# Antibody substitutions against a macro domain-containing protein

The target was a macro domain-containing protein from a Gemmatimonadota bacterium.

Target sequence: MIRVRVASLDAVEAEALLRPVNSNLLAVSAAGRAVEVGAGAPVRTRLESMGDLPVGGAVVTPAGELGADFLIHAVVQSSDEPVTQAGIRNALLNGLRRASEWEMRSLALPLLGTGAGNLDPDVAAEIMILVLREHLESHELPDAVTVVVANGYEEEIVLGVLERAAEADEVGRRAAGNGNALGEREGPEGTETRVPGEAGEEGDPGGREEP

Starting antibody Fv, numbered sequentially along each chain: VH: DVQLQESGPSLVKPSQTLSLTCSVTGDSITNLDSSWIRKFPGNRLEYMGYVDYDGDTYYNPSLKSRISITRDTSKNQYYLDLNSVTTEDTATYYCANRRGIYWGQGTLVTVSA VL: DIVLTQSPATLSVTPGNSVSLSCRASQSVIMALHWYQQKSHESPRLLIKAASFPMSGIPSRFSGSGSGTDFTLSINSVETEDFGMYFCQQSKGDLYTFGGGTKLEIK

Predicted structure:
């Protein structure tokens, strides 16, 4: 199940939180920095010991002082490689593979690429929902995913994408159930054709303290 | 800082409903998953259940339909109702967030005729 | 439900000696295993998150290890303030379960 929530990512309780990072595993947004600060210094020290990861890479650490058990750090950019739709897709896919390998049941994550990456929230949401649904076609976990957004505008966008995806699934199920003579529908295409717009506000702007 | 505090009766008769309140300060309960945990005589802890941030509940199967966890977001409080209590429900009851970062001080509830 | 079995039930130790507390899960919890301390007349306190991550303010003499089904809490050079109950708890299941506890007491 995929849900949307207006909240501060650093305040959300889940088995895992996923956050976008630079290749040096540093925060790329105010919301991501709040997660890093809330997790505490030992988590940052562990991240520093891991060295750099390429764009699309993902790594798991404990969540430290946060209300989650684990963090997944997904690399969406580097100093030489800006955020792209393909980079967001790969980072999320590899983040979800980490969640599945660790048998994480619940995952919370922000819109990826909307802050420093300049993706429009609707573009980010479409990429993310496509990847989430494709992942869950071949993996059982995580089966409870929450997209954490900063405001009602982003919430409405994500809800709209979820509704359109649910309608497409229903149409696809009916077509597949009616026979193979109509041709086969394999999952959605793996690539986006939409040009990213100017970025909206990324993630949660919040300053709420979390344990 | 987030603080939790239990309140309610210390004595409940068998077959009655045990009702407790957790008062939360320092954050909104809409930002927390809110749980109840109890400790029996003999030091066994039991996770009773929680209400998540959007109001959905999860209960320990051993408590089935006897338990209800509810909240009032306008008062920043959440509640435990445990129906049809017996002397085996005598315990110290704690409120806590789901992942155990914040705990109340606990309240002893004795079920006795 | 995931059952957690702690051993020993009671551990008597002279301050200054080191101890290990065991927690075994009925099925793999991977690393979703946490340790709590409860001193007399206090609420439980989260010591170790995710098998091996010490929480802020926890003395360095506490450490956690293990994965899957077998977990250990180690206390190097036990101090008098460490006596009390220790519980493991898993967070992999829909609802969390606790172990039966280990009482750490003065020998």
């Amino acid at each position: 199940m995929i849900r949307v929530r207006v909240a501060s990512l650093d305040a959300v309780e889940a088995e895992a939180l996923l956050r976008p990072v630079n290749s040096n595993l540093l925060a790329v947004s105010a919301a991501g920095r709040a997660v890093e600060v809330g997790a505490g210094a030992p988590v940052r020290t562990r991240l520093e010991s891991m060295g750099d990861l390429p764009v699309g890479g993902a790594v798991v650490t404990p969540a430290g002082e946060l209300g989650a058990d684990f963090l997944i750090h997904a690399v969406v950019q580097s100093s030489d490689e800006p955020v792209t739709q393909a980079g967001i897709r790969n980072a999320l896919l590899n983040g979800l593979r980490r969640a599945s390998e660790w048998e994480m049941r619940s995952l919370a994550l922000p819109l990826l690429g909307t802050g420093a990456g300049n993706l429009d929230p609707d573009v980010a949401a479409e990429i993310m929902i496509l990847v989430l649904r494709e992942h869950l076609e071949s993996h059982e976990l995580p089966d409870a995913v929450t997209v954490v957004v900063a405001n009602g505008y982003e919430e409405e966008i994500v809800l709209g994408v979820l509704e359109r995806a649910a309608e497409a699934d229903e149409v696809g199920r009916r077509a597949a159930g009616n026979g193979n003579a109509l041709g086969e529908r394999e999952g959605p295409e793996g690539t986006e054709t939409r040009v990213p717009g100017e970025a909206g506000e990324e993630g949660d702007p919040g300053g709420r303290e979390e344990p | 800082d987030v603080q939790l505090q239990e309140s309610g009766p210390s004595l409940v008769k068998p077959s009655q409903t045990l009702s407790l309140t957790c008062s939360v300060t320092g954050d909104s309960i809409t930002n927390l998953d809110s749980s109840w945990i109890r400790k029996f005589p003999g030091n066994r802890l039991e996770y009773m259940g929680y209400v998540d941030y959007d109001g959905d509940t999860y209960y320990n199967p051993s408590l089935k339909s006897r338990i209800s966890i509810t909240r009032d977001t306008s008062k920043n409080q959440y509640y435990l109702d445990l129906n049809s209590v017996t002397t085996e429900d005598t315990a110290t009851y704690y409120c806590a967030n789901r992942r155990g970062i914040y705990w109340g001080q606990g309240t002893l509830v004795t079920v006795s005729a | 439900d995931i059952v957690l079995t702690q051993s020993p039930a009671t551990l008597s130790v002279t301050p200054g000696n080191s101890v290990s507390l065991s927690c075994r899960a009925s099925q793999s919890v991977i690393m979703a295993l946490h340790w709590y301390q409860q001193k007399s007349h206090e609420s439980p306190r989260l010591l170790i998150k995710a098998a091996s991550f010490p929480m802020s303010g926890i003395p360095s003499r506490f450490s956690g290890s293990g994965s899957g089904t077998d977990f250990t809490l180690s206390i190097n050079s036990v101090e008098t303030e460490d006596f009390g109950m220790y519980f493991c708890q898993q967070s992999k299941g829909d609802l969390y379960t606790f172990g039966g506890g280990t009482k750490l007491e003065i020998k």

All structures and outcomes described here came from computational prediction, and none was measured in an experiment.

## The heavy-chain loops and the light CDR-L2 region

Step 1 combined heavy Tyr53Asn with heavy Arg99Lys, and predicted binding was far weaker than for the starting design. Heavy Tyr53 had rested against target Arg5. Heavy Arg99 had formed a salt bridge with target Asp69 and hydrogen bonds to the backbone of target Ala14 and Gly67. Lysine keeps the charge but lacks arginine's broad array of hydrogen-bond donors, which may have mattered. The variant could not be placed reliably on the target, and neither substitution could be blamed alone.

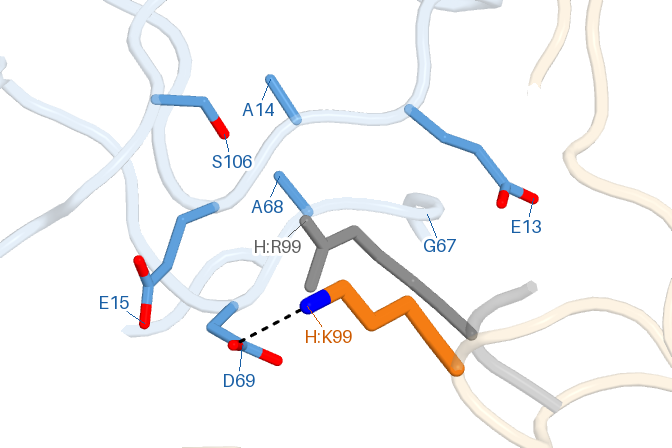
Heavy Arg99Lys near target Glu13, Ala14, Gly67 and Asp69, with the old side chain gray, the new one orange and target residues blue. Dashes in these pictures mark polar contacts in a single prediction; some don't hold up in repeat predictions, and the text doesn't count them.

In step 2, heavy Arg99His and light Lys49Met were predicted to be severely damaging. Light Lys49, a framework residue, had donated hydrogen bonds to the backbone of target Gly64, Leu66 and Ala68. Methionine's side chain cannot do this, and the short, mostly neutral histidine is a poor mimic of arginine. Two polar anchors were plausibly lost, although no dependable pose emerged to confirm it.

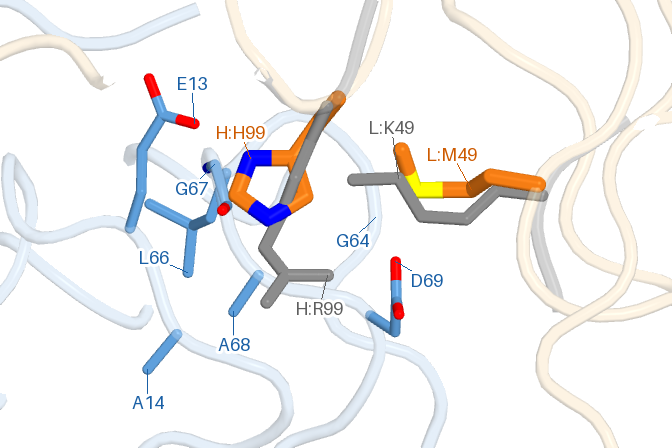
Heavy Arg99His and light Lys49Met, overlaid on the earlier pose beside target Gly64, Leu66, Ala68 and Asp69.

Step 3 introduced heavy Thr30Asp and light Met55His, and the result was far inferior by the score. Heavy Thr30 had hydrogen-bonded to target Arg5 through its backbone, while light Met55 had lain against target Gly64 and Glu65. Aspartate could in principle keep a backbone bond, and with the new pose uncertain, the contacts left the cause open. The starting design remained the best design so far.

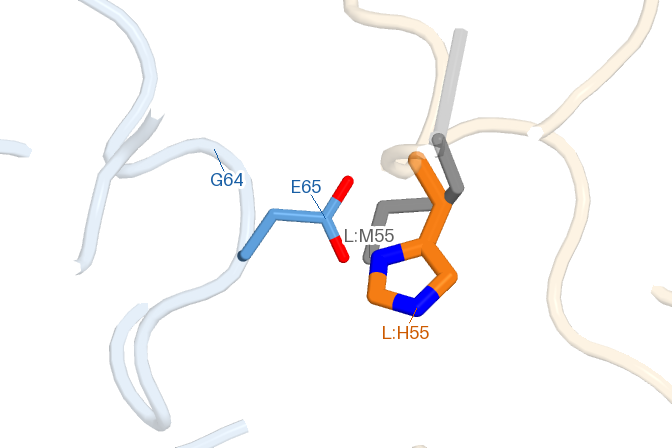
Light Met55His, overlaid on the earlier pose beside target Gly64 and Glu65.

Heavy Tyr53Phe and heavy Ile101Arg, in step 4, were predicted to strengthen binding, giving a new best design so far. Heavy Phe53 lay against target Arg3 as well as Arg5. In CDR-H3, heavy Ile101 had only grazed target Glu65 and Leu66, whereas the longer, positive arginine formed a salt bridge with that glutamate. As the pose shifted, heavy Asn31 gained a hydrogen bond to target Arg5, while heavy Asp56 lost its salt bridge to target Arg3. Either substitution, or both, could have supplied the gain.

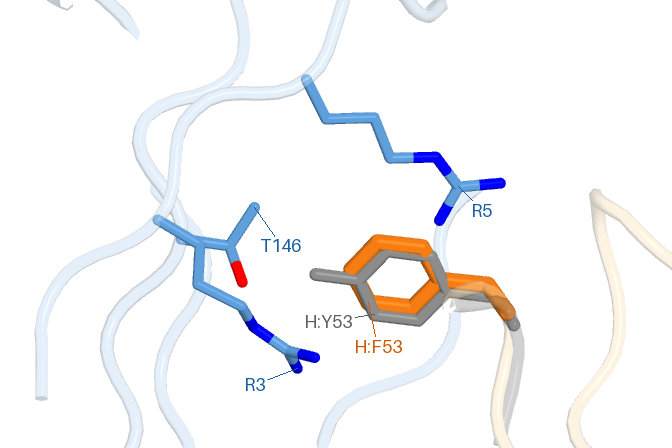
Heavy Tyr53Phe near target Arg3, Arg5 and Thr146, with the old binder overlaid on the new pose.

## The light CDR-L3 loop

Step 5 made light Tyr96Phe alone. Predicted binding was stronger, and this became the best design so far. The tyrosine had hydrogen-bonded to the backbone of target Asp204 and touched target Pro205. Phenylalanine, which lacks the hydroxyl, made no lasting contact, and the antibody took a different pose. Releasing the target's probably flexible tail may have favored a better placement, but the contacts alone did not explain the gain.

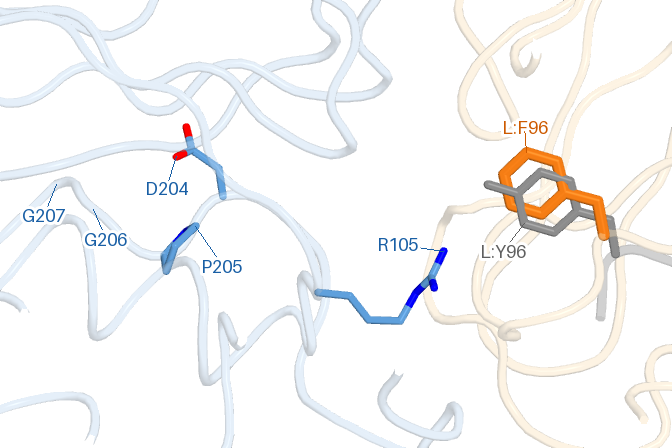
Light Tyr96Phe with target Arg105, Asp204 and Pro205.

Light Lys92Tyr, in step 6, was predicted to weaken binding greatly. The lysine had formed a salt bridge with target Glu15 and hydrogen bonds to the backbone of target Trp102 and Glu103. Tyrosine hydrogen-bonded to target Glu103 and, through its backbone, to target Arg105, but the pose shifted and light His34 left target Asp69. A neutral ring apparently could not replace a positive charge among these glutamates.

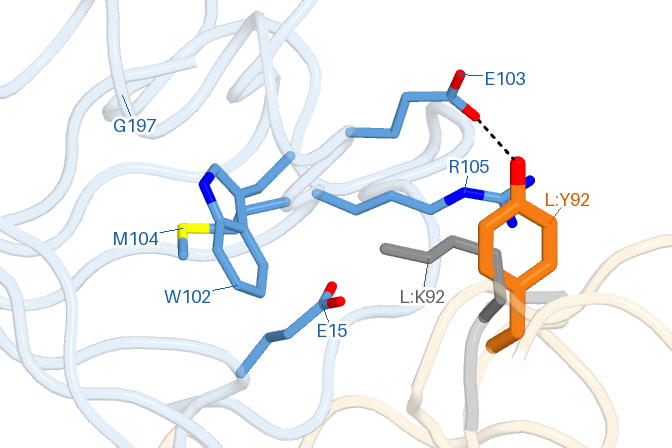
Light Lys92Tyr among target Glu15, Trp102, Glu103 and Arg105.

## Heavy CDR-H3 and CDR-H2

Step 7 paired heavy Arg99Val with light Ser28Pro and was far inferior by the score to the best design so far. The small, nonpolar valine touched only target Gly67, giving up arginine's bonds to target Ala14 and Asp69. Light position 28 made no consistent contact before or after. The lost arginine was therefore the likelier cause, though proline could have altered the shape of CDR-L1.

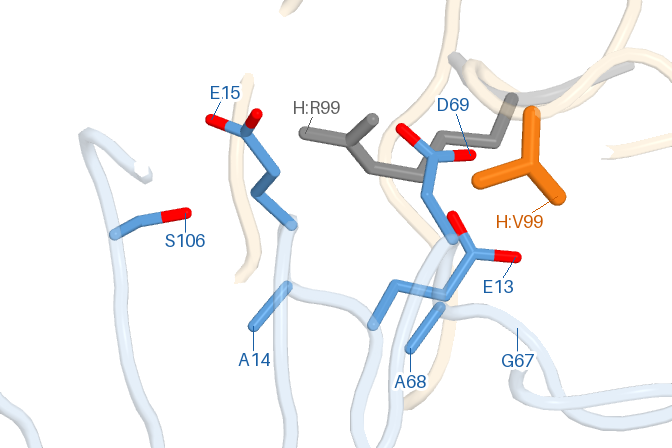
Heavy Arg99Val near target Ala14, Glu15, Gly67 and Asp69.

With heavy Asp54Arg and heavy Arg98Ser in step 8, predicted binding was weaker. Heavy Asp54 had formed a salt bridge with target Arg3, so the substitution set two positive charges side by side. Heavy Asp52 also lost its bridge to that target arginine. Heavy position 98 only brushed target Glu13 in either form, which made charge repulsion the more plausible explanation.

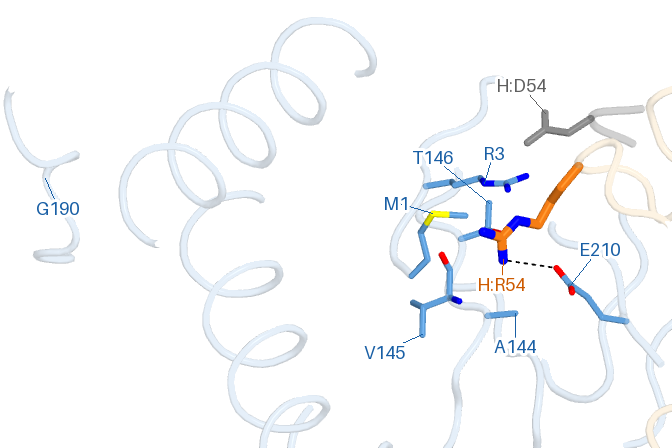
Heavy Asp54Arg beside target Arg3, Ala144 and Thr146.

Step 9, heavy Phe53Pro, was predicted to be tolerated, with no real change, and was not carried forward. Proline kept the contact with target Arg5 but not with target Arg3. Heavy Asp54 gained a salt bridge to target Arg5 as heavy Thr30 lost its hydrogen bond there. The aromatic ring thus seemed dispensable, perhaps because neighboring contacts compensated.

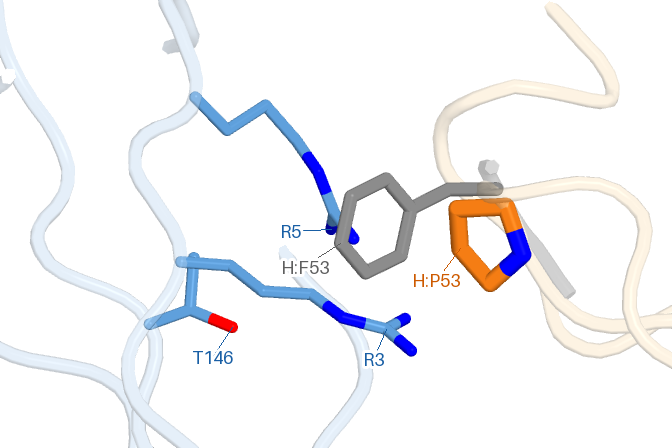
Heavy Phe53Pro with target Arg3, Arg5 and Thr146.

## Around target Glu65 and Arg105

Step 10 brought light Pro54Leu and light Asp94Arg, a pair predicted to be advantageous and kept in the best design so far. Light Leu54 just reached target Glu65, where proline had made no steady contact. Light Arg94 gave up the aspartate's salt bridge and scarcely met target Arg105. In the shifted pose, light Ser56 gained a hydrogen bond to target Glu65, and light Lys92 moved its salt bridge from target Glu15 to Glu103 while losing its bonds to the target backbone. Any benefit was probably indirect, since neither new side chain made substantial contact.

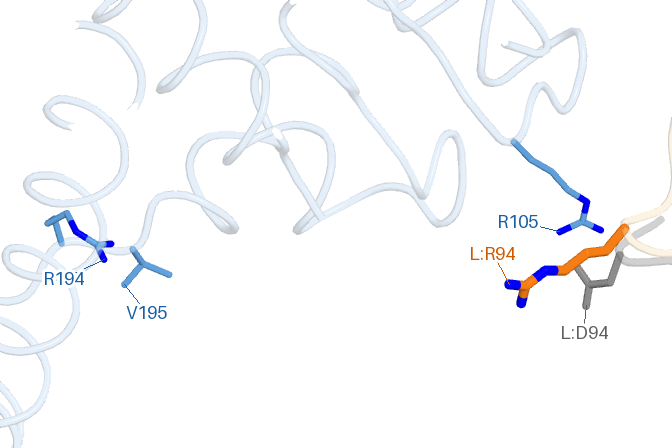
Light Asp94Arg near target Arg105, Arg194 and Val195.

In step 11, heavy Asn97Lys and heavy Arg101Thr left predicted binding about the same and were not retained. Heavy Asn97's hydrogen bond to target Glu13 and heavy Arg101's salt bridge to target Glu65 both disappeared, and neither replacement held a contact. However, heavy Leu32 settled against target Glu13, and heavy Arg98 engaged target Glu65 and Leu66. These new contacts may have offset the losses.

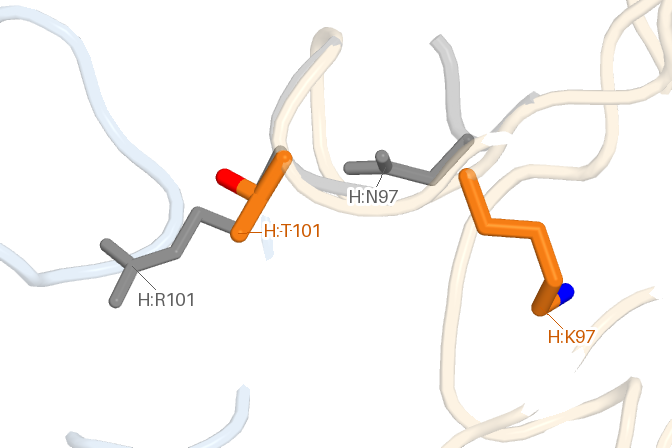
Heavy Arg101Thr and heavy Asn97Lys, with the old binder overlaid on the new pose and no target residue near enough to draw.

## Around target Asp69, Phe70 and Glu13

Step 12 combined heavy Arg99Lys with light Ile30Val and was predicted to weaken binding. Lysine preserved the salt bridge to target Asp69 but lost arginine's other contacts, with target Glu13, Ala14, Glu15 and Ala68. Light Val30 touched target Glu103 instead of Trp102, and light Ala32 parted from target Phe70. Charge alone therefore seemed insufficient at heavy position 99, although the light-chain substitution may have contributed.

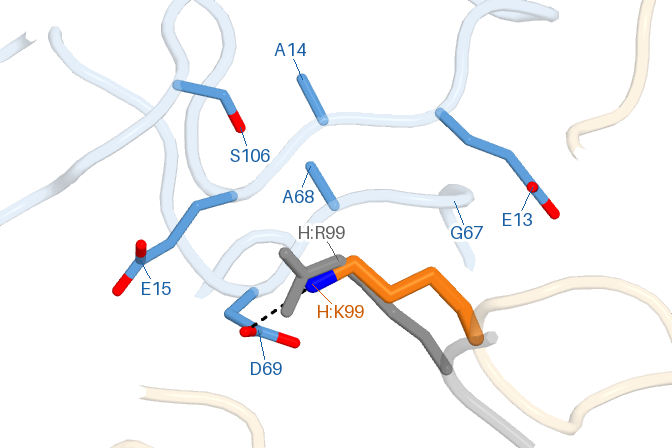
Heavy Arg99Lys among target Glu13, Ala14, Glu15, Ala68 and Asp69.

After light Ala50Arg and light Ser91Asn in step 13, predicted binding was much weaker. Light Ala50 had sat against target Phe70, and light Ser91 had hydrogen-bonded to target Asp69. Both replacements were larger and may have crowded a close fit, but there was no reliable pose in which to check this.

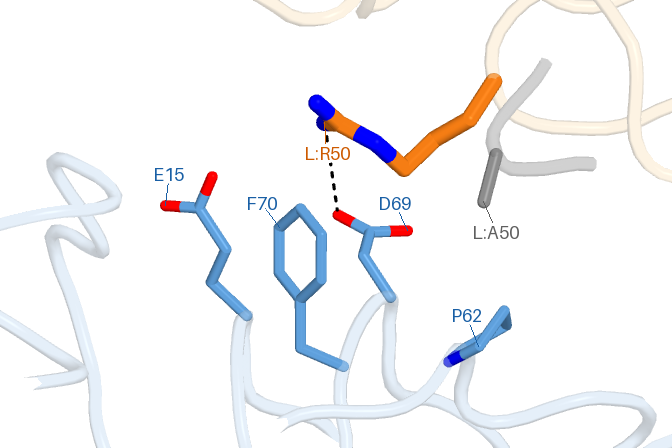
Light Ala50Arg with target Glu15, Pro62, Asp69 and Phe70.

Step 14, heavy Leu32Ile, was about level by the score with the best design so far and was not adopted. Leucine had only skimmed target Glu13, and isoleucine made similarly faint contact with target Arg5 and Glu13. An exchange of similar side chains at so peripheral a position probably had little to disturb.

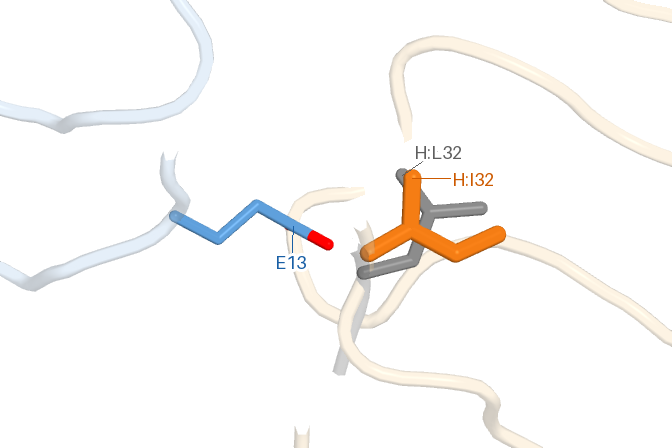
Heavy Leu32Ile beside target Glu13.

## The whole interface

The best design overall came from step 10, and its predicted binding was far stronger than at the start, with a confidently modelled interface. It carried heavy Tyr53Phe and Ile101Arg, together with light Pro54Leu, Asp94Arg and Tyr96Phe.

Final sequences: VH: DVQLQESGPSLVKPSQTLSLTCSVTGDSITNLDSSWIRKFPGNRLEYMGYVDFDGDTYYNPSLKSRISITRDTSKNQYYLDLNSVTTEDTATYYCANRRGRYWGQGTLVTVSA VL: DIVLTQSPATLSVTPGNSVSLSCRASQSVIMALHWYQQKSHESPRLLIKAASFLMSGIPSRFSGSGSGTDFTLSINSVETEDFGMYFCQQSKGRLFTFGGGTKLEIK

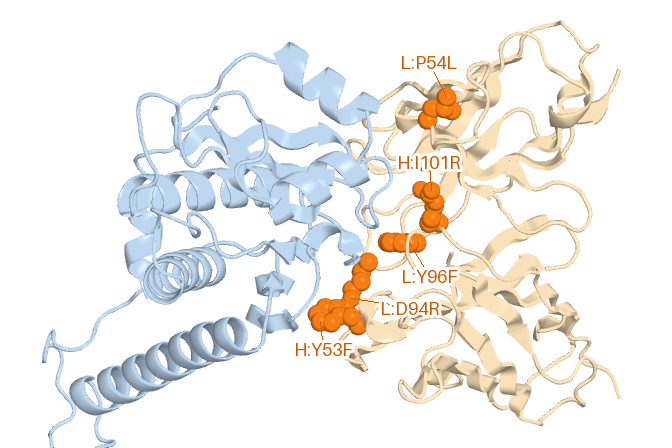
The final complex, with the target pale blue, the binder pale orange and side chains that differ from the start as orange spheres.

The predictions favored a binder that matched the target's charged patches and bonded to its exposed loop backbone. They favored arginine at heavy 99, spanning target Glu13 to Glu15 and Asp69: every replacement fared worse, though each came with a second substitution. Lysine suited light 92, beside the target's glutamates, and probably light 49, against the backbone of target Gly64, Leu66 and Ala68. Aspartates at heavy 52, 54 and 56 complemented target Arg3. Nonpolar contact came from light Ile30, Met31, Ala32 and Ala50 around target Phe70 and Trp102, and from light Phe53 near target Pro62.

Heavy 32, 53, 97 and 101 allowed some variation, and light 96 favored phenylalanine over tyrosine. The predictions argued against shortening heavy Arg99 or putting tyrosine at light 92 and, from paired substitutions only, against a positive charge at heavy 54 or extra bulk at light 50 and 91.